Nanobody substitutions against an actinomycete phage tail assembly protein

Target, a phage tail assembly protein from Actinomycetes (possibly a single domain of it): MPEKTPQDRKAKDGGHRFTVGGKTYTLPAISEDAAAQIPGGYMYDAAMKPDDDMAQLRLAFATLEAAKPSPAALTALKSLPAPQMLEVIGAWMGESSGSSD

Starting nanobody, numbered sequentially along the chain: QVQLQESGGGLVQPGGSLRLSCAASGSTSNISAMGWYRQDPGKGRELVALIVKDWYKGYAGSVKGRFTISRDNAKNTVYLEMSSLKPEDTAVYYCNAHKRDDDGEVSEFWGQGTQVTVSS

Folding the sequences together gives this model.
């Protein structure tokens, strides 16, 4: 029998790794409880207005805030040029939602 | 290596339209973001439009409602449909792409640019 329940193992793959300046950081996986806190209106607007960049950004940043990344990871993410920052966030949201492309 | 080739620039009257194209070649797998920047002489490059994967399209405030970015994944090509052009849109337009390597780092690639001139 397992010596410990799953909560004793380190959560190895619950997040998304990204690199800045040769250092690796992790955005944590989005828990179901955190996902439930995202305003439904943000989700509706992003789905119905795919070319409205503010609707897309509003959803993405609410999701990032709900995930509560470490201060170091957040600082590193914010240091990236916008296209790279958005690439990281988009890849993370795709992995964290359980979708696979 | 990723190589980017812009086309579609030119001279157009105010209120006119142009379609810029940027074809990516070389090691094009895992290109996650493509976009357009523009530059006036002596200034830095300004982001005009960005497309990230299948979820995000963003535009500079000065071009919202007039420009549309799109991507054809089968051709590894990104487009910028430009309408209602103004003299202020005159610039060299550069295509940009981001690609992740196997270690998860993002590399950035640039085209050589295409001139757009809007004048009466």
């Amino acid at each position: 029998m397992p010596e410990k329940t799953p909560q004793d193992r380190k959560a190895k793959d619950g997040g998304h790794r990204f690199t800045v300046g040769g250092k690796t950081y992790t955005l944590p996986a989005i828990s179901e409880d955190a996902a439930a806190q995202i305003p439904g209106g943000y989700m509706y607007d992003a789905a119905m207005k795919p070319d409205d960049d503010m609707a897309q950004l509003r959803l993405a940043f609410a999701t990032l805030e709900a995930a509560k990344p470490s201060p170091a990871a957040l600082t590193a993410l914010k240091s990236l040029p916008a296209p790279q920052m958005l690439e990281v966030i988009g890849a993370w949201m795709g992995e964290s939602s359980g979708s696979s492309d | 290596q990723v190589q980017l080739q812009e086309s579609g620039g030119g001279l157009v009257q105010p209120g006119g339209s142009l379609r810029l194209s940027c074809a990516a070649s070389g090691s094009t797998s895992n290109i996650s973001a493509m976009g357009w920047y523009r530059q006036d002489p002596g200034k830095g490059r300004e982001l005009v439009a960005l497309i990230v994967k299948d979820w995000y399209k963003g535009y500079a405030g000065s071009v919202k409602g007039r420009f549309t970015i799109s991507r054809d994944n089968a051709k590894n090509t990104v487009y910028l449909e430009m309408s209602s052009l103004k003299p202020e849109d005159t610039a060299v337009y550069y295509c940009n792409a981001h690609k992740r390597d196997d270690d998860g780092e993002v590399s950035e690639f640039w085209g050589q640019g295409t001139q757009v001139t809007v004048s009466s």

Every structure and binding outcome here is a computed prediction, with no measurement behind it.

1. D54N+H98L is made on the starting design, the initial reference. Binder Asp54 in CDR2 has no lasting target contact, while His98 in CDR3 lies against target Pro83 and Gln84. Predicted affinity is higher, and this variant becomes the reference. Asn54 still makes no steady contact, Leu98 rests on target Gln84 and Glu87, and binder Arg100 gains target Ala91. Leucine may fit against the nonpolar stems of these helix side chains, although losing the charge at 54 could also help.

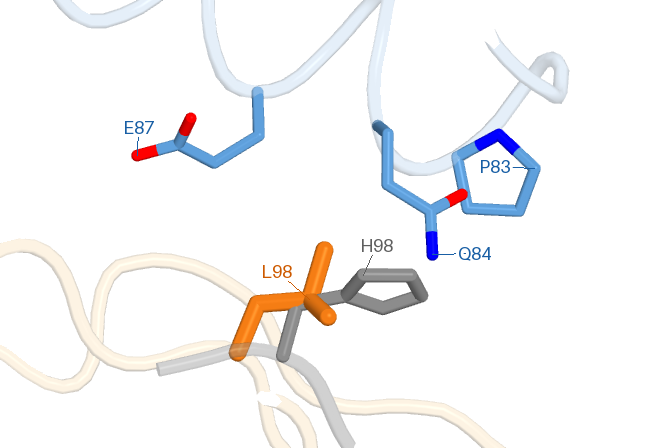
H98L beside target Pro83, Gln84 and Glu87, with the old side chain gray, the new one orange and target residues blue. Here and below, any dashes link polar atoms that lie close in one sampled model; the text follows the consensus of the predictions, so the two can differ.

2. V52T+E105V changes binder Val52 in CDR2, which contacts target Leu86, and Glu105 in CDR3, which contacts Thr19 on a target strand. Predicted binding is greatly reduced. Thr52 only grazes target Leu86 and Glu87, while Val105 stays on Thr19. A hydroxyl may be unwelcome beside the greasy Leu86, but the lost charge at 105 could matter too.

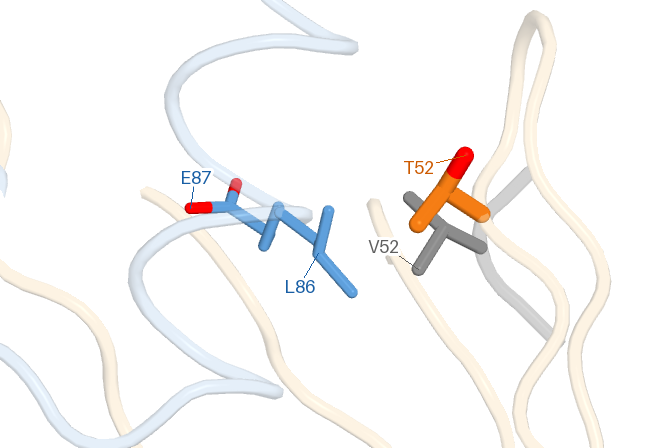
V52T with target Leu86 and Glu87.

3. In A33L+Y56L, binder Ala33 in CDR1 starts out just reaching target Glu87, and Tyr56 in CDR2 lies across target Asp53, Leu57 and Leu86. The pair is predicted to be advantageous, so the reference now carries D54N+H98L+A33L+Y56L. Leu33 sits firmly on Glu87, and Leu56 contacts target Gln56, Leu86 and Gly90. Nearby, binder Leu50 picks up Leu86, Val52 shifts from Leu86 to Glu87 and Gly90, and Trp55 and Arg100 leave target Ala60 and Ala91, respectively. Filling space at 33 while trimming 56 may seat the nanobody more snugly on the helix.

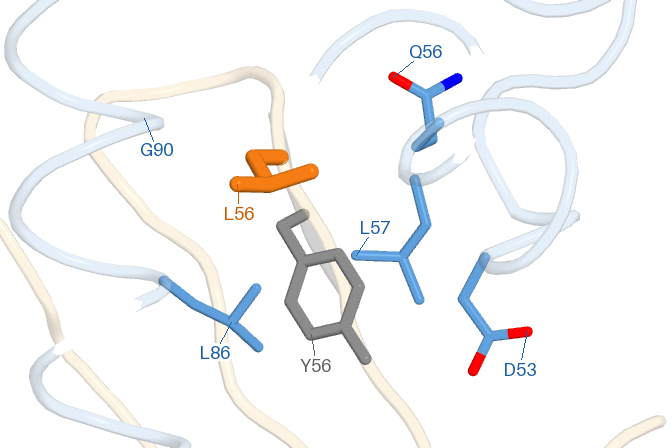
Y56L among target Asp53, Gln56, Leu57, Leu86 and Gly90.

4. W55N+G58R alters CDR2. Binder Trp55 covers target Gly90 and Met93 and hydrogen-bonds to the Gly90 backbone, while Gly58 brushes target Asp53. By the model, the variant is far less likely to bind, and it has no reliable placement on the target. Glycine leaves a flat patch on a helix that a broad indole can cover and asparagine probably cannot. Arginine may also crowd position 58.

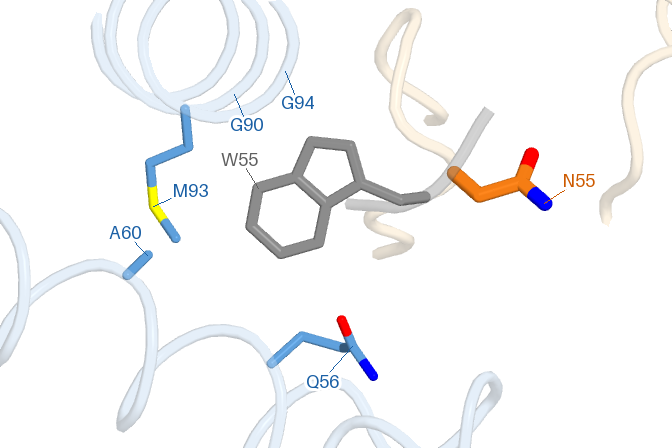
W55N overlaid on the reference pose, near target Gly90, Met93 and Gly94.

5. L33I+E105S replaces binder Leu33, which rests on target Glu87, and Glu105, which both contacts and hydrogen-bonds to target Thr19. Predicted affinity is much lower, with no dependable bound arrangement. Isoleucine branches closer to the backbone than leucine and may fit poorly, while serine may be too short to reach Thr19.

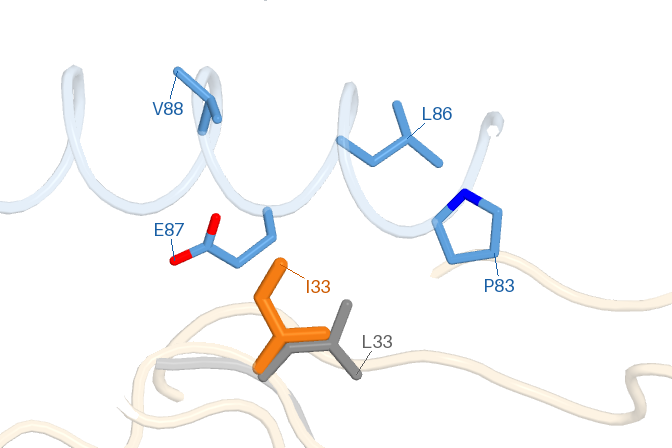
L33I superimposed on the reference pose, with target Pro83, Leu86, Glu87 and Val88.

6. S32A+D103F involves binder Ser32 in CDR1, which sits against target Glu87 and hydrogen-bonds to it, and Asp103 in CDR3, which skims target Arg17, Thr19 and Thr24. The pair is predicted to be severely damaging, and the model settles on no trustworthy complex. Alanine lacks the hydroxyl that can bond to a carboxylate, and phenylalanine puts a nonpolar ring in polar surroundings. Either could be responsible.

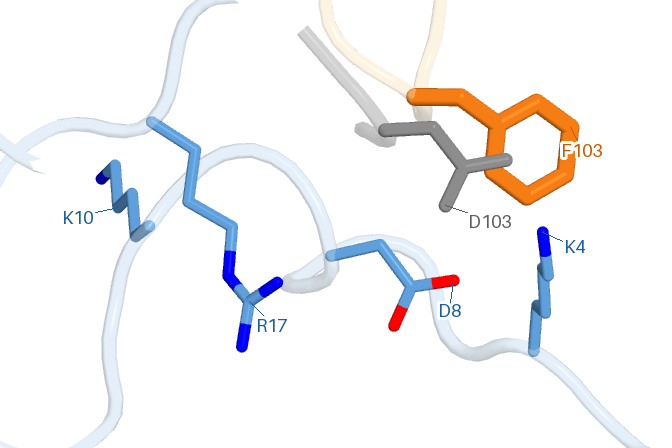
D103F with target Lys4, Asp8, Lys10 and Arg17.

7. S32Y+V106D again changes binder Ser32, a hydrogen-bond partner of target Glu87, along with Val106 in CDR3, which is in marginal contact with target Gln84. This is predicted to weaken binding sharply and leaves the docking uncertain. Tyrosine has a hydroxyl, but probably holds it too far out to replace serine's. Asp106 also adds negative charge near an acidic surface.

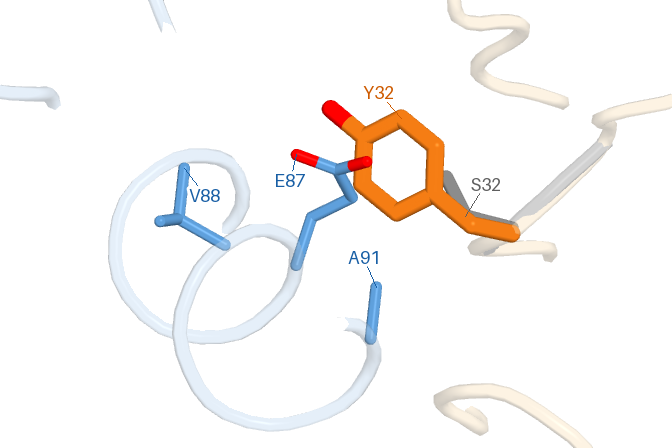
S32Y placed on the reference pose, beside target Glu87, Val88 and Ala91.

8. K57R+V106S swaps binder Lys57 in CDR2, which forms a salt bridge with Asp51 in a target loop, and Val106, at the fringe of target Gln84. Predicted binding is reduced. Arg57 only brushes target Pro50, Asp51 and Asp53, and Ser106 has no steady contact. Binder Tyr59 also loses its hold on both aspartates. The bulkier arginine head may disturb this polar cluster despite keeping the charge.

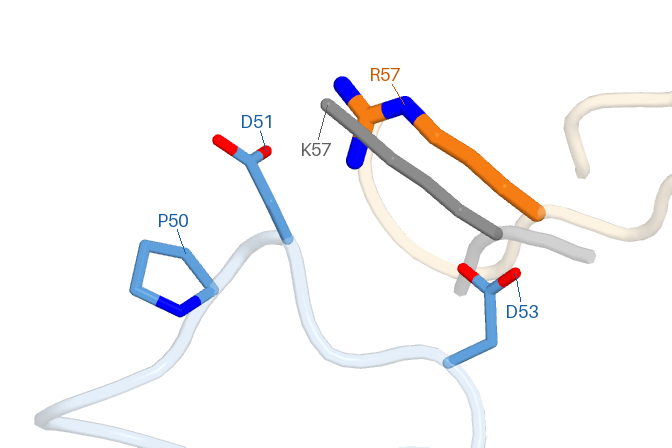
K57R next to target Pro50, Asp51 and Asp53.

9. W55R+K57R replaces binder Trp55, on target Gly90 and Met93, and Lys57, paired with target Asp51. Predicted affinity falls steeply. Arg55 makes only glancing contact with target Gln56, and Arg57 pairs with Asp53 instead. Binder Leu56 loses Leu86 and Tyr59 loses its Asp51 hydrogen bond, though Arg100 gains target His16 and Arg17. The drop exceeds that of variant 8, which also has K57R, suggesting that losing the indole is costly.

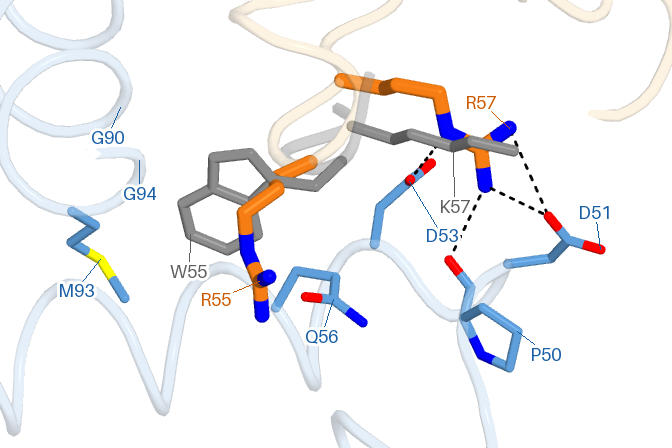
W55R+K57R with target Asp51, Asp53, Gln56, Gly90 and Met93.

10. L56F+D103E enlarges binder Leu56, which contacts target Gln56, Leu86 and Gly90, and Asp103, loosely beside target Arg17, Thr19 and Thr24. The model makes this variant much less likely to bind. Phe56 touches target Asp53, Gln56, Leu57 and Leu86, much as the original tyrosine does, and Glu103 stays peripheral. Binder Trp55 loses its hydrogen bond to Gly90, and Val52 moves from Glu87 and Ala91 to Leu86. A ring at 56 seems to undo the seating reached in variant 3.

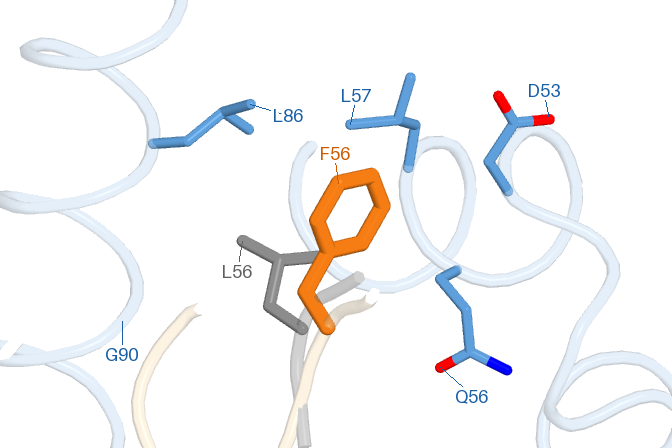
L56F among target Asp53, Gln56, Leu57, Leu86 and Gly90.

11. L33I+L50M changes binder Leu33, on target Glu87, and Leu50 in CDR2, on target Pro83 and Leu86. The pair is predicted to weaken binding greatly, and no convincing complex emerges. Both substitutions stay hydrophobic, so shape probably matters here. Variant 5 shares L33I and fares similarly, which casts suspicion on isoleucine without isolating it.

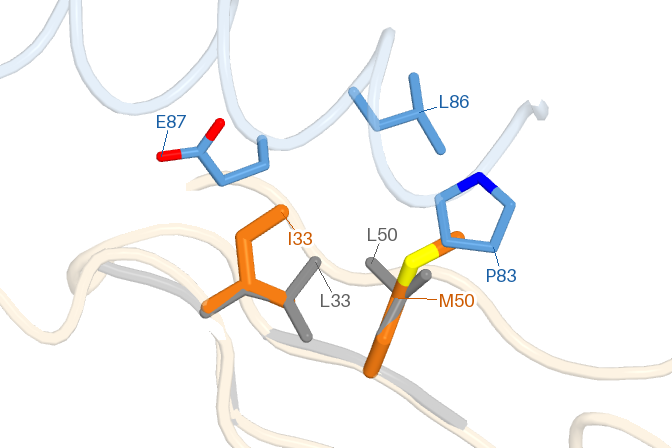
L33I+L50M overlaid on the reference pose, with target Pro83, Leu86 and Glu87.

12. Y59F+R100Q alters binder Tyr59 in CDR2, which lies on target Asp51, hydrogen-bonds to it and makes a backbone hydrogen bond to Asp53. It also alters Arg100 in CDR3, which rests on target Phe18 and forms a salt bridge with Glu87. Predicted affinity is far lower, and the nanobody's position becomes unreliable. Removing the hydroxyl and the positive charge plausibly weakens the grip on both Asp51 and Glu87.

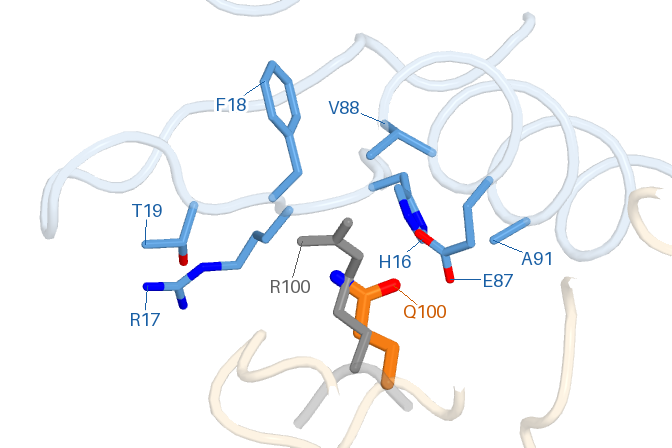
R100Q with target His16, Arg17, Phe18 and Glu87.

13. Y59H+R100K revisits binder Tyr59, on target Asp51 and Asp53, and Arg100, between target Phe18 and Glu87. Predicted binding is strongly reduced. His59 bonds to Asp53 but leaves Asp51, and Lys100 keeps the Glu87 salt bridge and bonds to target His16 but leaves Phe18. The binder also loses the salt bridge from framework Lys64 to Asp53 and the hydrogen bond from Glu105 to Thr19. Tyrosine's reach or arginine's flat head may therefore matter beyond polarity and charge.

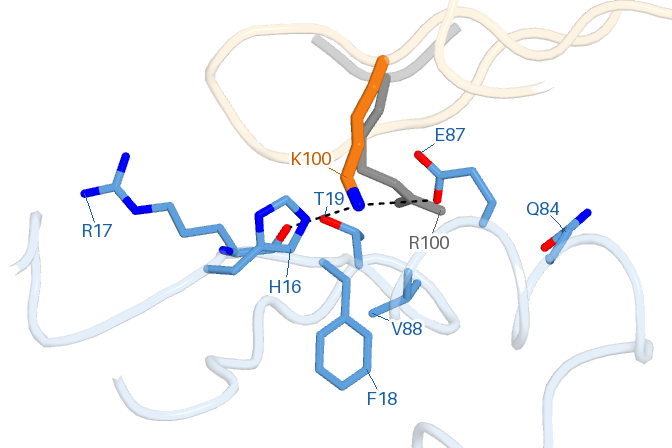
R100K near target His16, Phe18, Thr19 and Glu87.

14. K53R+L98F puts larger side chains at binder Lys53 in CDR2, which contacts target Ala91, and Leu98, which contacts target Gln84 and Glu87. The combination is predicted to be highly damaging and yields no credible docking. Both positions face the same helix, where extra bulk may prevent a close approach.

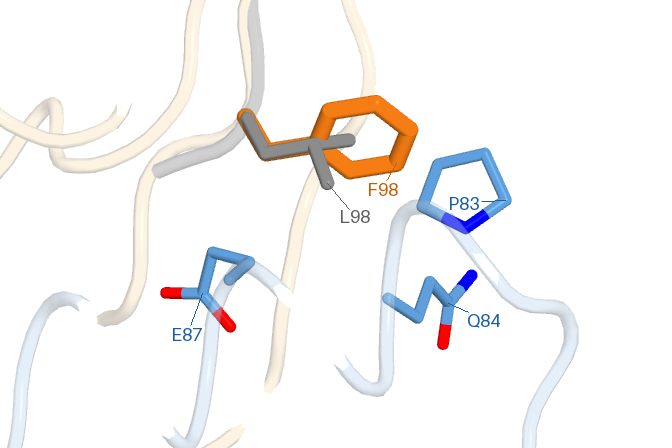
L98F superimposed on the reference pose, by target Pro83, Gln84 and Glu87.

15. V52H+R100Y replaces binder Val52, nestled against target Glu87, Gly90 and Ala91, and Arg100, which links target Phe18 and Glu87. Binding is far less likely, by the model, which cannot place the variant with confidence. Histidine may be too large and polar for valine's spot, and tyrosine cannot form the salt bridge.

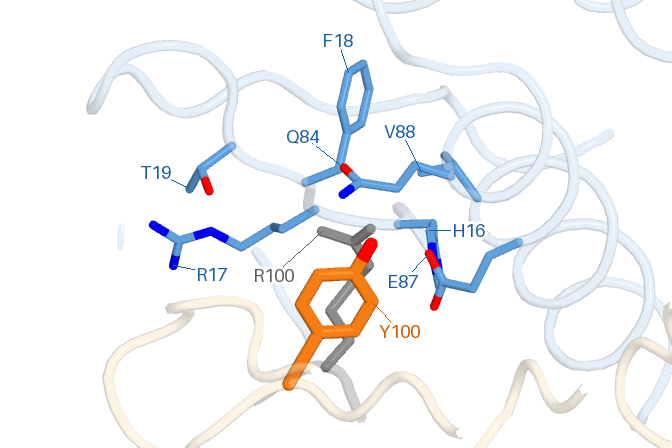
R100Y placed on the reference pose, with target Phe18, Gln84, Glu87 and Val88.

16. K53L+W55H changes binder Lys53, on target Ala91, and Trp55, on target Gly90 and Met93. Predicted affinity drops a long way, with no well-defined binding mode. Histidine can donate a hydrogen bond, but its small ring probably covers too little of the patch. K53L also removes a positive charge near acidic target residues.

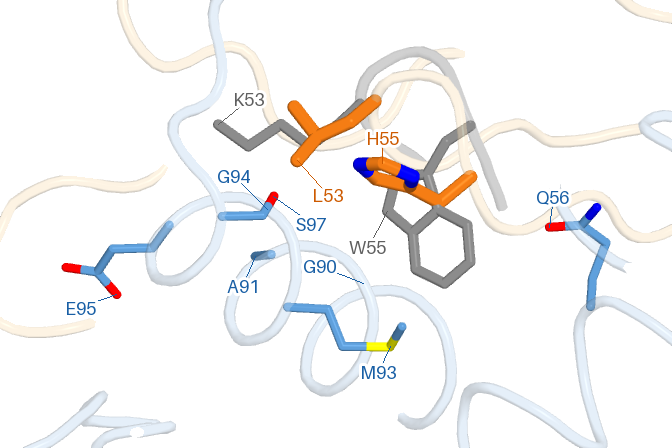
K53L+W55H with target Gly90, Ala91, Met93 and Glu95.

17. L33S+D103E substitutes binder Leu33, against target Glu87, and Asp103, lightly touching target Arg17, Thr19 and Thr24. The pair is predicted to weaken binding. Ser33 still contacts Glu87 and Glu103 skims the same residues, so the contacts offer no clear explanation. The loss is smaller than in variant 10, which shares D103E, pointing to L56F as a burden there.

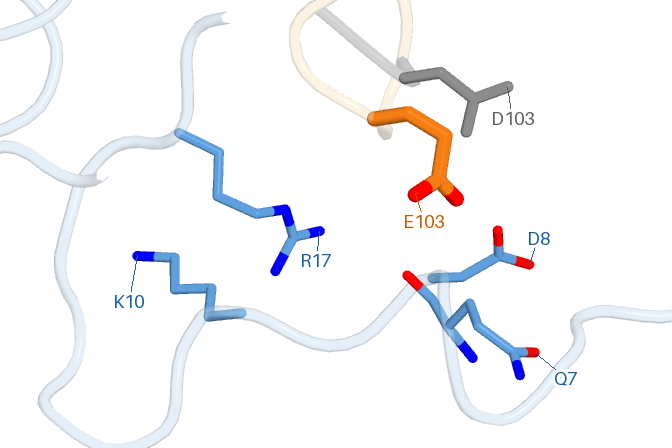
D103E with target Gln7, Asp8, Lys10 and Arg17.

18. W55Y+L56Q changes the binder neighbors Trp55, on target Gly90 and Met93, and Leu56, on target Gln56, Leu86 and Gly90. Predicted binding is much reduced, and no bound structure can be trusted. Tyrosine may not reproduce the indole's backbone hydrogen bond, and glutamine brings a polar amide to a largely nonpolar site.

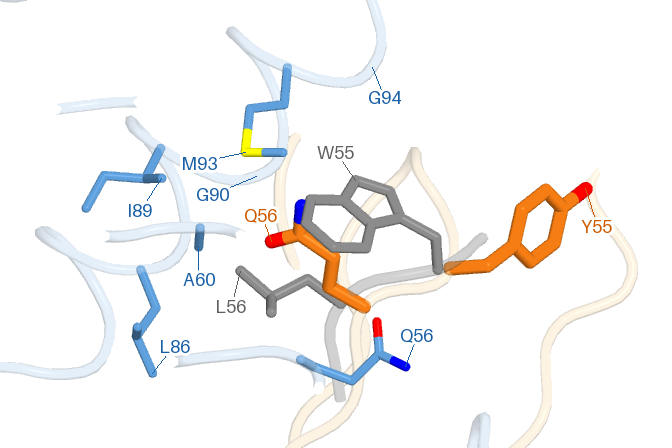
W55Y+L56Q overlaid on the reference pose, among target Gln56, Leu86, Gly90 and Met93.

19. R100H+E105T shortens binder Arg100, which contacts target Phe18 and Glu87, and Glu105, which hydrogen-bonds to target Thr19. The pair is predicted to be very damaging. His100 only just reaches Glu87, and Thr105 only just reaches Thr19. In CDR2, binder Trp55 and Tyr59 lose their hydrogen bonds to target Gly90 and Asp51. The long, charged CDR3 side chains may help steady the whole nanobody.

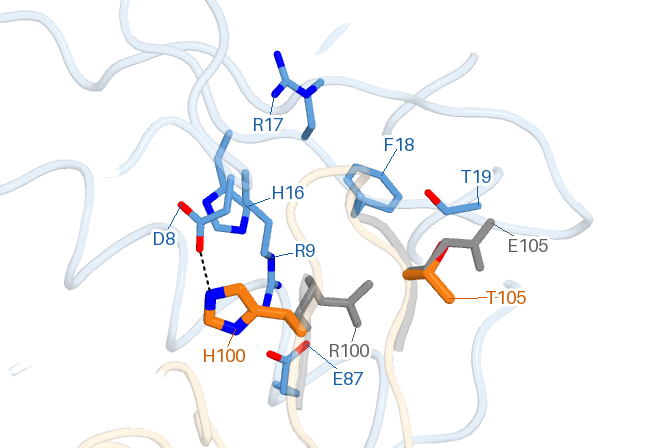
R100H+E105T with target Arg17, Phe18, Thr19 and Glu87.

The best design overall is variant 3, carrying A33L+D54N+Y56L+H98L. Its predicted binding is greatly improved over the start, and its modelled interface is of moderate confidence.

Final sequence: QVQLQESGGGLVQPGGSLRLSCAASGSTSNISLMGWYRQDPGKGRELVALIVKNWLKGYAGSVKGRFTISRDNAKNTVYLEMSSLKPEDTAVYYCNALKRDDDGEVSEFWGQGTQVTVSS

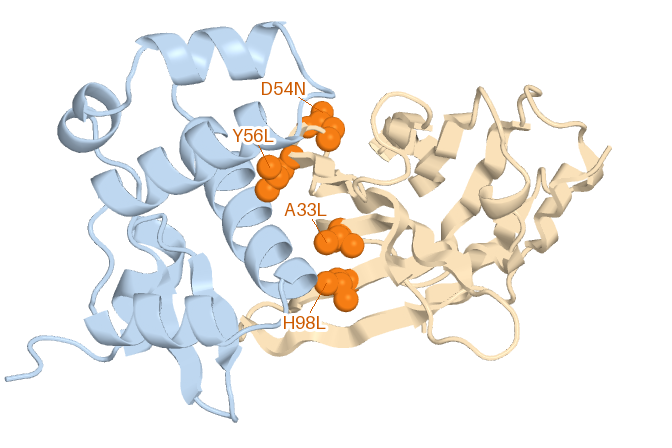
The final complex, with the target pale blue, the binder pale orange and the side chains that differ from the start as orange spheres.

Because substitutions come in pairs, preferences at single positions remain inferences. The predictions favor a close, largely aliphatic fit along the target helix from Pro83 to Met93: leucines at binder positions 33, 50, 56 and 98, valine at 52, the stem of Lys53 on target Ala91, and Trp55 over target Gly90, bonded to its backbone.

They also favor well-placed polar partners around that core. Target Glu87 takes a hydrogen bond from binder Ser32 and a salt bridge from Arg100, which also rests on target Phe18. Target Asp51 and Asp53 are met by binder Lys57, Tyr59 and Lys64, and target Thr19 by Glu105 and the backbone of Gly104.

The changes to avoid, by the model, are replacing binder Trp55 or Arg100, putting rings at 52, 56 or 98, adding polar groups to the aliphatic core, and shortening Glu105. Even conservative swaps such as L33I, K57R and R100K appear only in variants with lower predicted affinity, which suggests that this target needs the right shape as well as the right chemistry.